Interviewer: What surface of the target does this binder cover?

Designer: The target is an Rrf2 family transcriptional regulator from Bacteroidota. The binder, a helical miniprotein of 85 residues, covers a patch where the target's C-terminal end lies beside helices and a loop from early in the chain, mixing hydrophobic side chains with glutamates. All structures and outcomes here come from prediction, not measurement.

Interviewer: The target sequence is: MNNVQFATYLHILVLLELNEGSLLSSSYISESININAAIVRKAVGELRQAGLVESKEGKGGGTRLSKAAKEILLSDIYKVINGVSILGKTNSPNPKCPIGKQINSHIIHLYSETEKSLVNHLQKITLEEFAGQFI

The starting binder is: GLTPEQRRLLRAAKAKADRVLAKIRAEPDGPNPHYFNAARSYFAKKFREAGGGDPEVQRAHERFLRRFEPLYRARLRREARRARQ

Folding the sequences together gives this model.
Amino acid sequence: MNNVQFATYLHILVLLELNEGSLLSSSYISESININAAIVRKAVGELRQAGLVESKEGKGGGTRLSKAAKEILLSDIYKVINGVSILGKTNSPNPKCPIGKQINSHIIHLYSETEKSLVNHLQKITLEEFAGQFI
Amino acid sequence: GLTPEQRRLLRAAKAKADRVLAKIRAEPDGPNPHYFNAARSYFAKKFREAGGGDPEVQRAHERFLRRFEPLYRARLRREARRARQ
Repeated sequence: MNNVQFATYLHILVLLELNEGSLLSSSYISESININAAIVRKAVGELRQAGLVESKEGKGGGTRLSKAAKEILLSDIYKVINGVSILGKTNSPNPKCPIGKQINSHIIHLYSETEKSLVNHLQKITLEEFAGQFI
Repeated sequence: GLTPEQRRLLRAAKAKADRVLAKIRAEPDGPNPHYFNAARSYFAKKFREAGGGDPEVQRAHERFLRRFEPLYRARLRREARRARQ
């Protein structure tokens, strides 16, 4: 899985934290990340739906954190990513094969346990702590 | 007086402030101007966490600002001159 979603969300949130007191435009954010502004707007929308950011429309508008960075865990950011485990999707194996018939239930369990470990690690790190590395 | 935890936080904030000022002095045009604004906000938070109402903490924060603000103002003046050329 070649997915930049987590990095994109984290970069956006770091910018918002380091520019506290300002509303950041999608063009400023897109320039820093070096991605299309439409992609930034989509990502900001997803973060807003998750309750991590808020936006003001129109001239002088932009985006800011909706709560203190010390209350945002890196696991909260990870949970914005929908669907597939970080290890990827499973195949649709041949049900006539004895191994193929059973393997996905075991893979899904393995993926679940691995994801729990990932979340446990990320929940120990706040956005404030992570962003402080850039100072 | 500060609690032991607050004293540890104050020492950490002062140490990082010294490192940031050394970084700026070593490369005055290195950091992006937004870095200065982020650093000011960062240290306001760190000194507040260390005991924002305590006079020792207030003096430490003021000492940082006296050293930091001239560097930031000088950078803004250089940026403004370059933008007019």

How do they meet?

Designer: The binder's Lys16 and Val20 in helix 1, and Tyr35, Tyr42 and Phe43 in helix 2, gather around the target's terminal Ile135. Also from helix 2, His34 touches target Tyr28, Ala38 touches target Leu18, and Lys45 forms salt bridges with target Glu17 and Glu20. Each variant is built from and compared with the reference, the best design so far. Mutations are always in the binder.

Interviewer: What happens with Lys16 to Gln and Ala74 to Glu?

Designer: Predicted binding is weaker. Lys16 hydrogen-bonds to the backbone of target Gly132 and lies against Ile135, while Ala74, in helix 3, has no lasting contact. The variant cannot be placed reliably, so its new contacts are unknown. Losing the lysine's reach is the likelier cause.

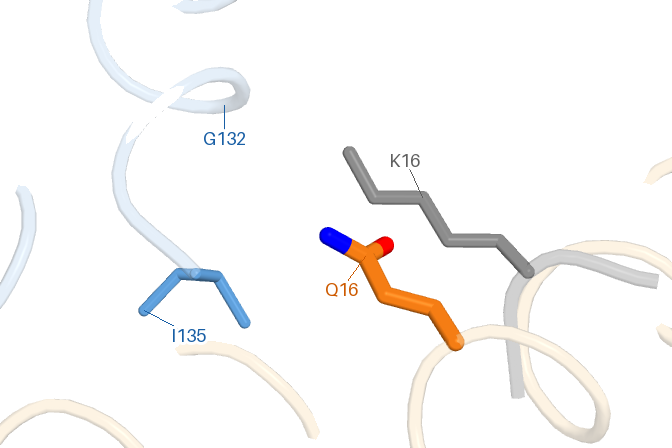
Lys16 to Gln near target Gly132 and Ile135, with the old side chain gray, the new one orange and target residues blue. These views use one predicted model apiece and draw its polar contacts as dashes; the text counts only contacts that most of the models share.

Interviewer: And Lys16 to Asn with Phe43 to Glu?

Designer: That ranks lower, with no dependable binding geometry. Asparagine is shorter than lysine, and glutamate puts a charge where Phe43 meets the target's hydrophobic Ile135. Either could be costly.

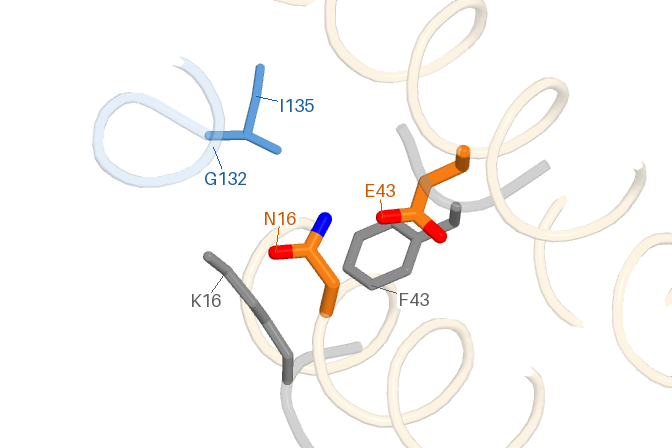
Lys16 to Asn and Phe43 to Glu, with target Gly132 and Ile135.

Interviewer: What about His34 to Val and Ala39 to Phe?

Designer: The pair is predicted to be deleterious. It removes the ring resting on target Tyr28 and adds bulk where Ala39 just grazes Ile135. Crowding is plausible, but the modelled complex is too uncertain to show it.

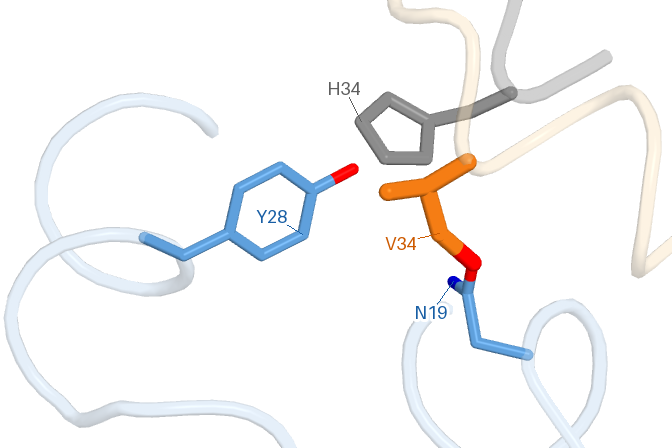
His34 to Val, with target Asn19 and Tyr28.

Interviewer: Suppose Ala39 to Phe comes with Ala38 to Val.

Designer: This also ranks lower and finds no convincing placement. Ala38 sits against target Leu18, so enlarging both alanines may hold helix 2 away from the surface.

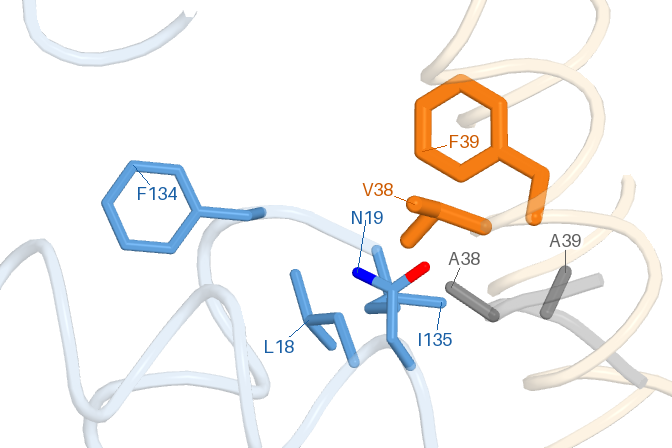
Ala38 to Val and Ala39 to Phe, with target Leu18, Asn19, Phe134 and Ile135.

Interviewer: How do Tyr35 to Val and Tyr42 to Ile fare?

Designer: Binding is predicted to be weaker. Both tyrosines touch target Ile135; Tyr35 also hydrogen-bonds to its backbone, and Tyr42 covers Gly132. The new arrangement is unresolved, but shorter, beta-branched side chains probably reach less far and suit a helix less well.

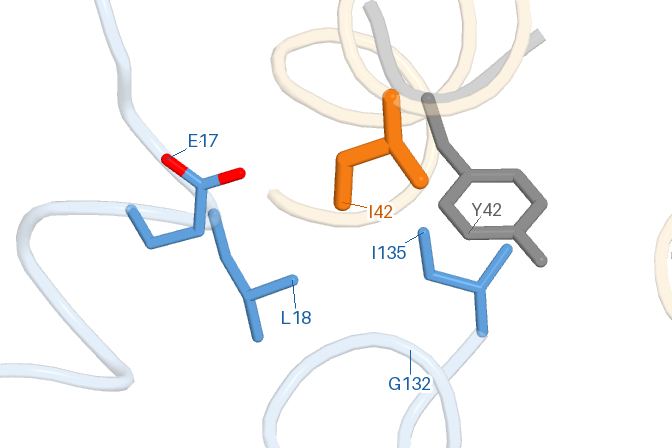
Tyr42 to Ile, with target Glu17, Leu18, Gly132 and Ile135.

Interviewer: And Lys16 to Tyr alongside Tyr42 to Ile?

Designer: It ranks lower, without a trustworthy pose. Both original residues contact target Gly132 and Ile135, so the pair may loosen the hold on the target's tail.

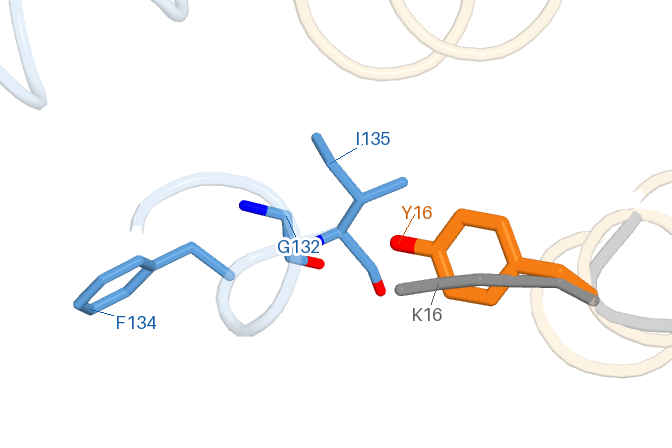
Lys16 to Tyr in superimposed designs, with target Gly132, Phe134 and Ile135.

Interviewer: What of Ser41 to Glu with Tyr42 to Ile?

Designer: Predicted binding is weaker, and the docking is uncertain. Ser41 brushes target Glu20, so a glutamate there could be repelled, although losing Tyr42 might be explanation enough.

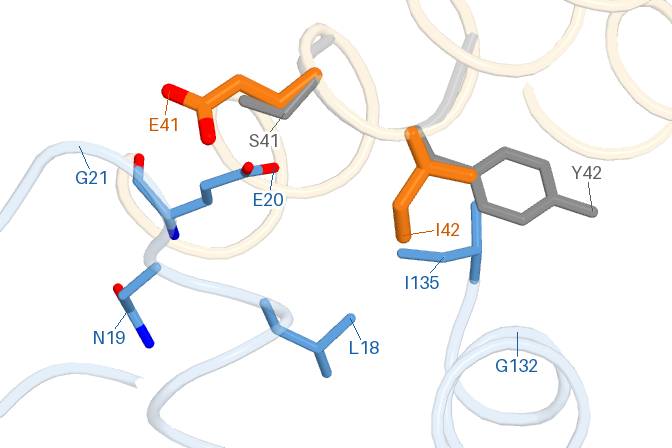
Ser41 to Glu and Tyr42 to Ile in superimposed designs, with target Leu18, Glu20, Gly132 and Ile135.

Interviewer: What do Lys45 to Ile and Glu49 to Trp do?

Designer: Together they are predicted to be deleterious. Replacing Glu49 removes a negative charge near target Glu128, but isoleucine cannot keep Lys45's salt bridges to Glu17 and Glu20. That loss may outweigh any relief; no reliable structure emerges to settle it.

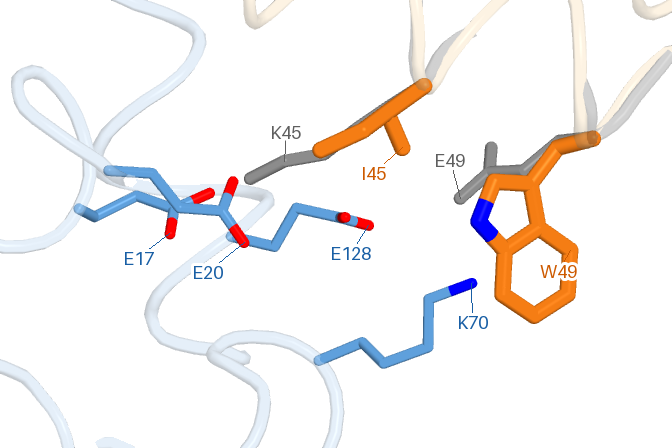
Lys45 to Ile and Glu49 to Trp in superimposed designs, with target Glu17, Glu20, Lys70 and Glu128.

Interviewer: How about Ala38 to Tyr and Tyr42 to Leu?

Designer: The variant ranks lower and has no clear placement. Tyrosine may be too large for alanine's spot against target Leu18, while leucine gives up the ring over Gly132 and Ile135.

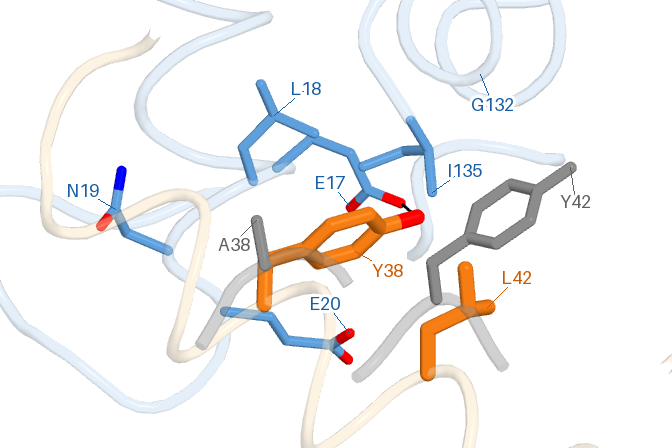
Ala38 to Tyr and Tyr42 to Leu, with target Leu18, Gly132, Ile135 and nearby residues.

Interviewer: And Tyr35 to Ile with Tyr42 to Leu?

Designer: Predicted binding is weaker again, with the new contacts undetermined. Both replacements are hydrophobic, which suggests that hydrophobicity alone does not substitute for the tyrosines around target Ile135.

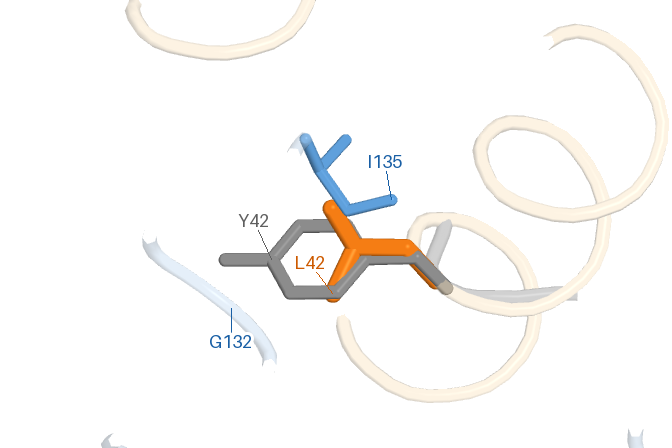
Tyr42 to Leu in superimposed designs, with target Gly132 and Ile135.

Interviewer: What happens with Pro33 to Arg and Phe36 to Tyr?

Designer: Predicted binding is much stronger, and this becomes the reference. Pro33, in helix 2, has no stable contact, whereas Arg33 forms a salt bridge with target Glu31. Neighbouring His34 gains a hydrogen bond to the backbone of target Tyr28 and settles against Glu31 and Ser32. In exchange, the binder's Tyr35 loses its hydrogen bond and Tyr42 leaves target Gly132. Position 36 stays off the interface, so arginine is the likelier contributor, though neither mutation is tested alone.

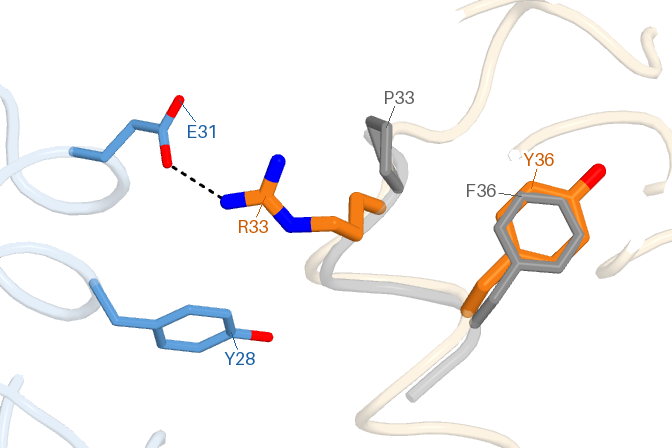
Pro33 to Arg and Phe36 to Tyr in superimposed designs, with target Tyr28 and Glu31.

Interviewer: From there, what about Lys16 to Phe and His34 to Asn?

Designer: That ranks far lower, and the binder has no credible pose. Phenylalanine cannot make lysine's hydrogen bond to target Gly132, and asparagine may not reproduce histidine's fit against Tyr28, Glu31 and Ser32. Separate anchors probably suffer at once.

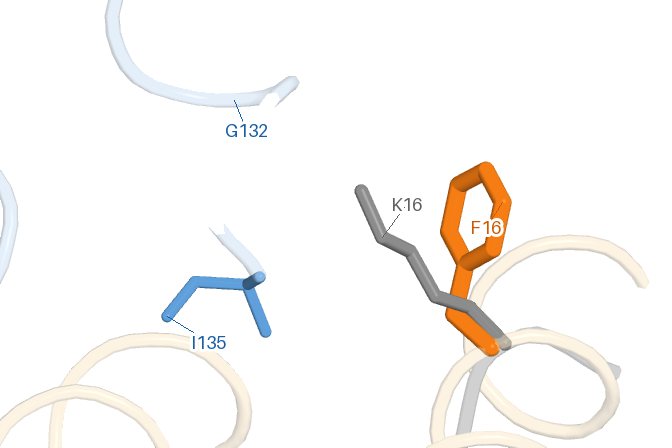
Lys16 to Phe in superimposed designs, with target Gly132 and Ile135.

Interviewer: And Lys46 to Ala with Glu49 to Ser?

Designer: The pair is predicted to be strongly deleterious, leaving the complex ill-defined. Lys46 only skims target Glu128, and Glu49 puts a like charge near it, so the contacts do not explain such a large drop.

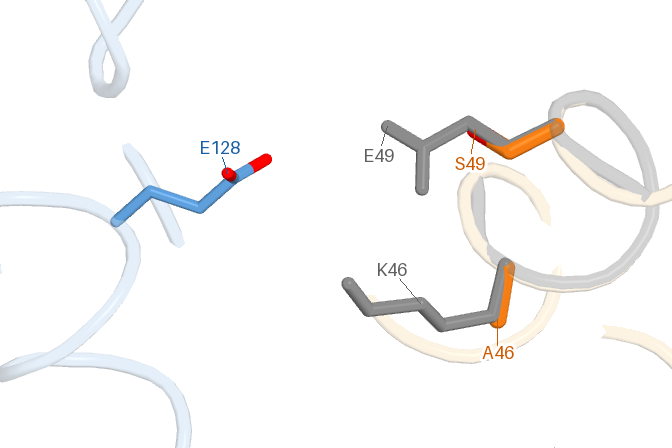
Lys46 to Ala and Glu49 to Ser in superimposed designs, with target Glu128.

Interviewer: How do Ser41 to Gly and Phe68 to Leu fare?

Designer: They rank higher, and both are carried forward. In the outgoing reference, Ser41 hydrogen-bonds to the backbone of target Leu18 and Glu20 and touches Asn19. Glycine merely grazes Leu18, but the binder's Tyr42 now rests on that leucine. Removing the side chain may let helix 2 seat differently. Position 68, in helix 3, has no regular target contact either way, though it could act through the fold.

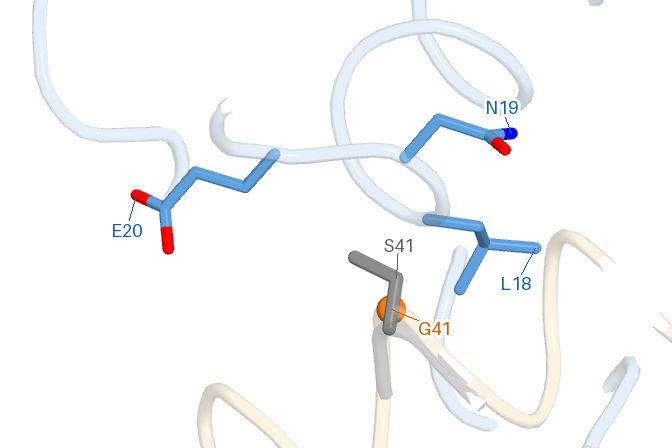
Ser41 to Gly, with target Leu18, Asn19 and Glu20.

Interviewer: What of Lys23 to Arg and Arg67 to Glu?

Designer: The combination is predicted to be neutral, so the reference stays. Lys23, in helix 1, has no persistent contact, while Arg23 hydrogen-bonds to the backbone of target Ile135. Position 67 remains off the interface. The new bond may add little, or Glu67 may offset it.

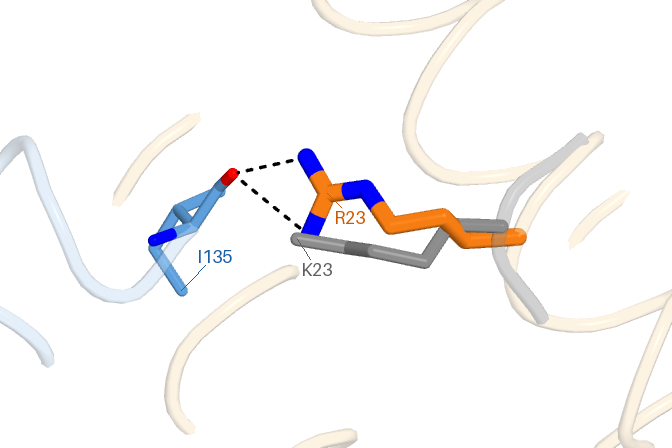
Lys23 to Arg, with target Ile135.

Interviewer: And Tyr35 to Leu with Phe43 to Val?

Designer: Predicted binding is weaker. Both rings lie against target Ile135, whereas Leu35 hardly reaches it and Val43 loses contact. The binder's Lys16 and Lys23 gain hydrogen bonds to the backbone of the target's tail, and Glu49 is no longer near target Glu128, but these changes apparently fail to repay the lost packing.

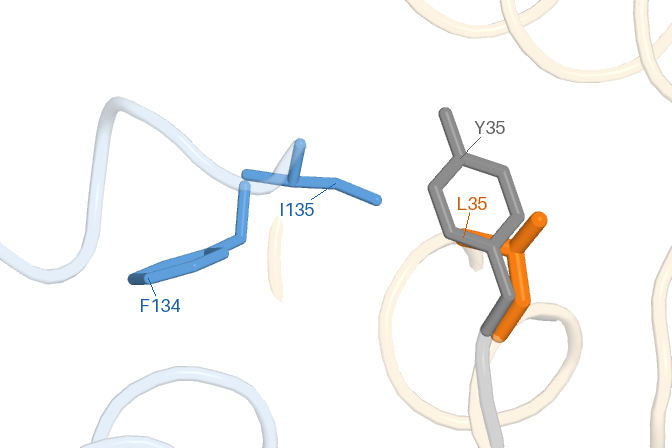
Tyr35 to Leu, with target Phe134 and Ile135.

Interviewer: What about Lys23 to Arg with Arg75 to Tyr?

Designer: This is predicted to be beneficial and becomes the reference. Arg23 again reaches the backbone of target Ile135, which the lysine does not; arginine's long, positive side chain suits a chain terminus. Position 75, in helix 3, has no sustained contact before or after. Since the same bond appears in the neutral variant, the difference presumably lies with the partner mutations, in a way the contacts do not reveal.

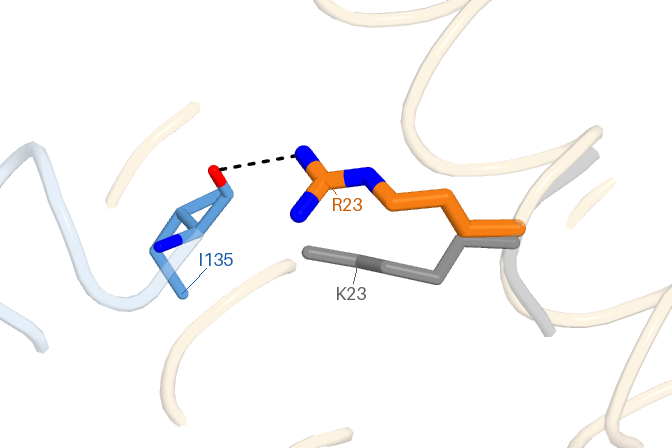
Lys23 to Arg beside target Ile135.

Interviewer: Which design is best overall?

Designer: That one, which ranks far higher than the start and has a confidently predicted interface. It carries Lys23 to Arg, Pro33 to Arg, Phe36 to Tyr, Ser41 to Gly, Phe68 to Leu and Arg75 to Tyr.

Its sequence is: GLTPEQRRLLRAAKAKADRVLARIRAEPDGPNRHYYNAARGYFAKKFREAGGGDPEVQRAHERFLRRLEPLYRAYLRREARRARQ

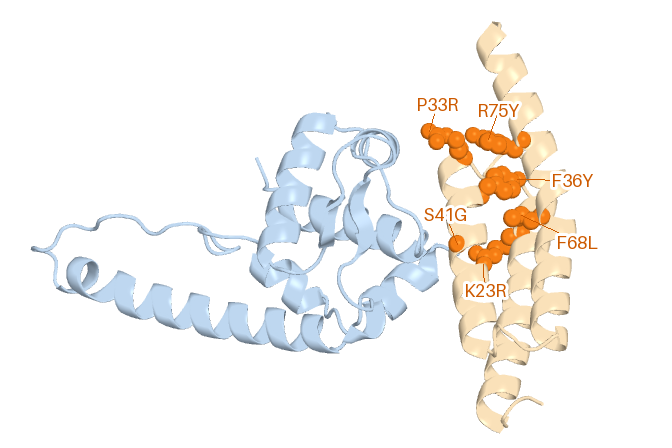
The whole final complex, with the target pale blue, the binder pale orange and side chains that differ from the start as orange spheres.

Interviewer: So what does this target want from a binder?

Designer: The predictions favor enclosing target Ile135 with Val20 and aromatic residues at binder positions 35, 42 and 43, while long, positive hydrogen-bond donors at 16 and 23 reach the tail's backbone. They favor small residues at 38 and 41 beside target Leu18, and arginine at 33 with histidine at 34 against target Tyr28, Glu31 and Ser32. Positive charge also suits the other glutamates: in the final model, the binder's Lys45 pairs with target Glu17 and Glu128, and its Arg48 with Glu20.

They disfavor trading those aromatics for aliphatic or acidic side chains, enlarging Ala38 and Ala39, replacing Lys16 or His34, and stripping the charges from positions 45, 46 and 49, even where one looks repulsive. Because the mutations come in pairs, each single-position preference remains an inference.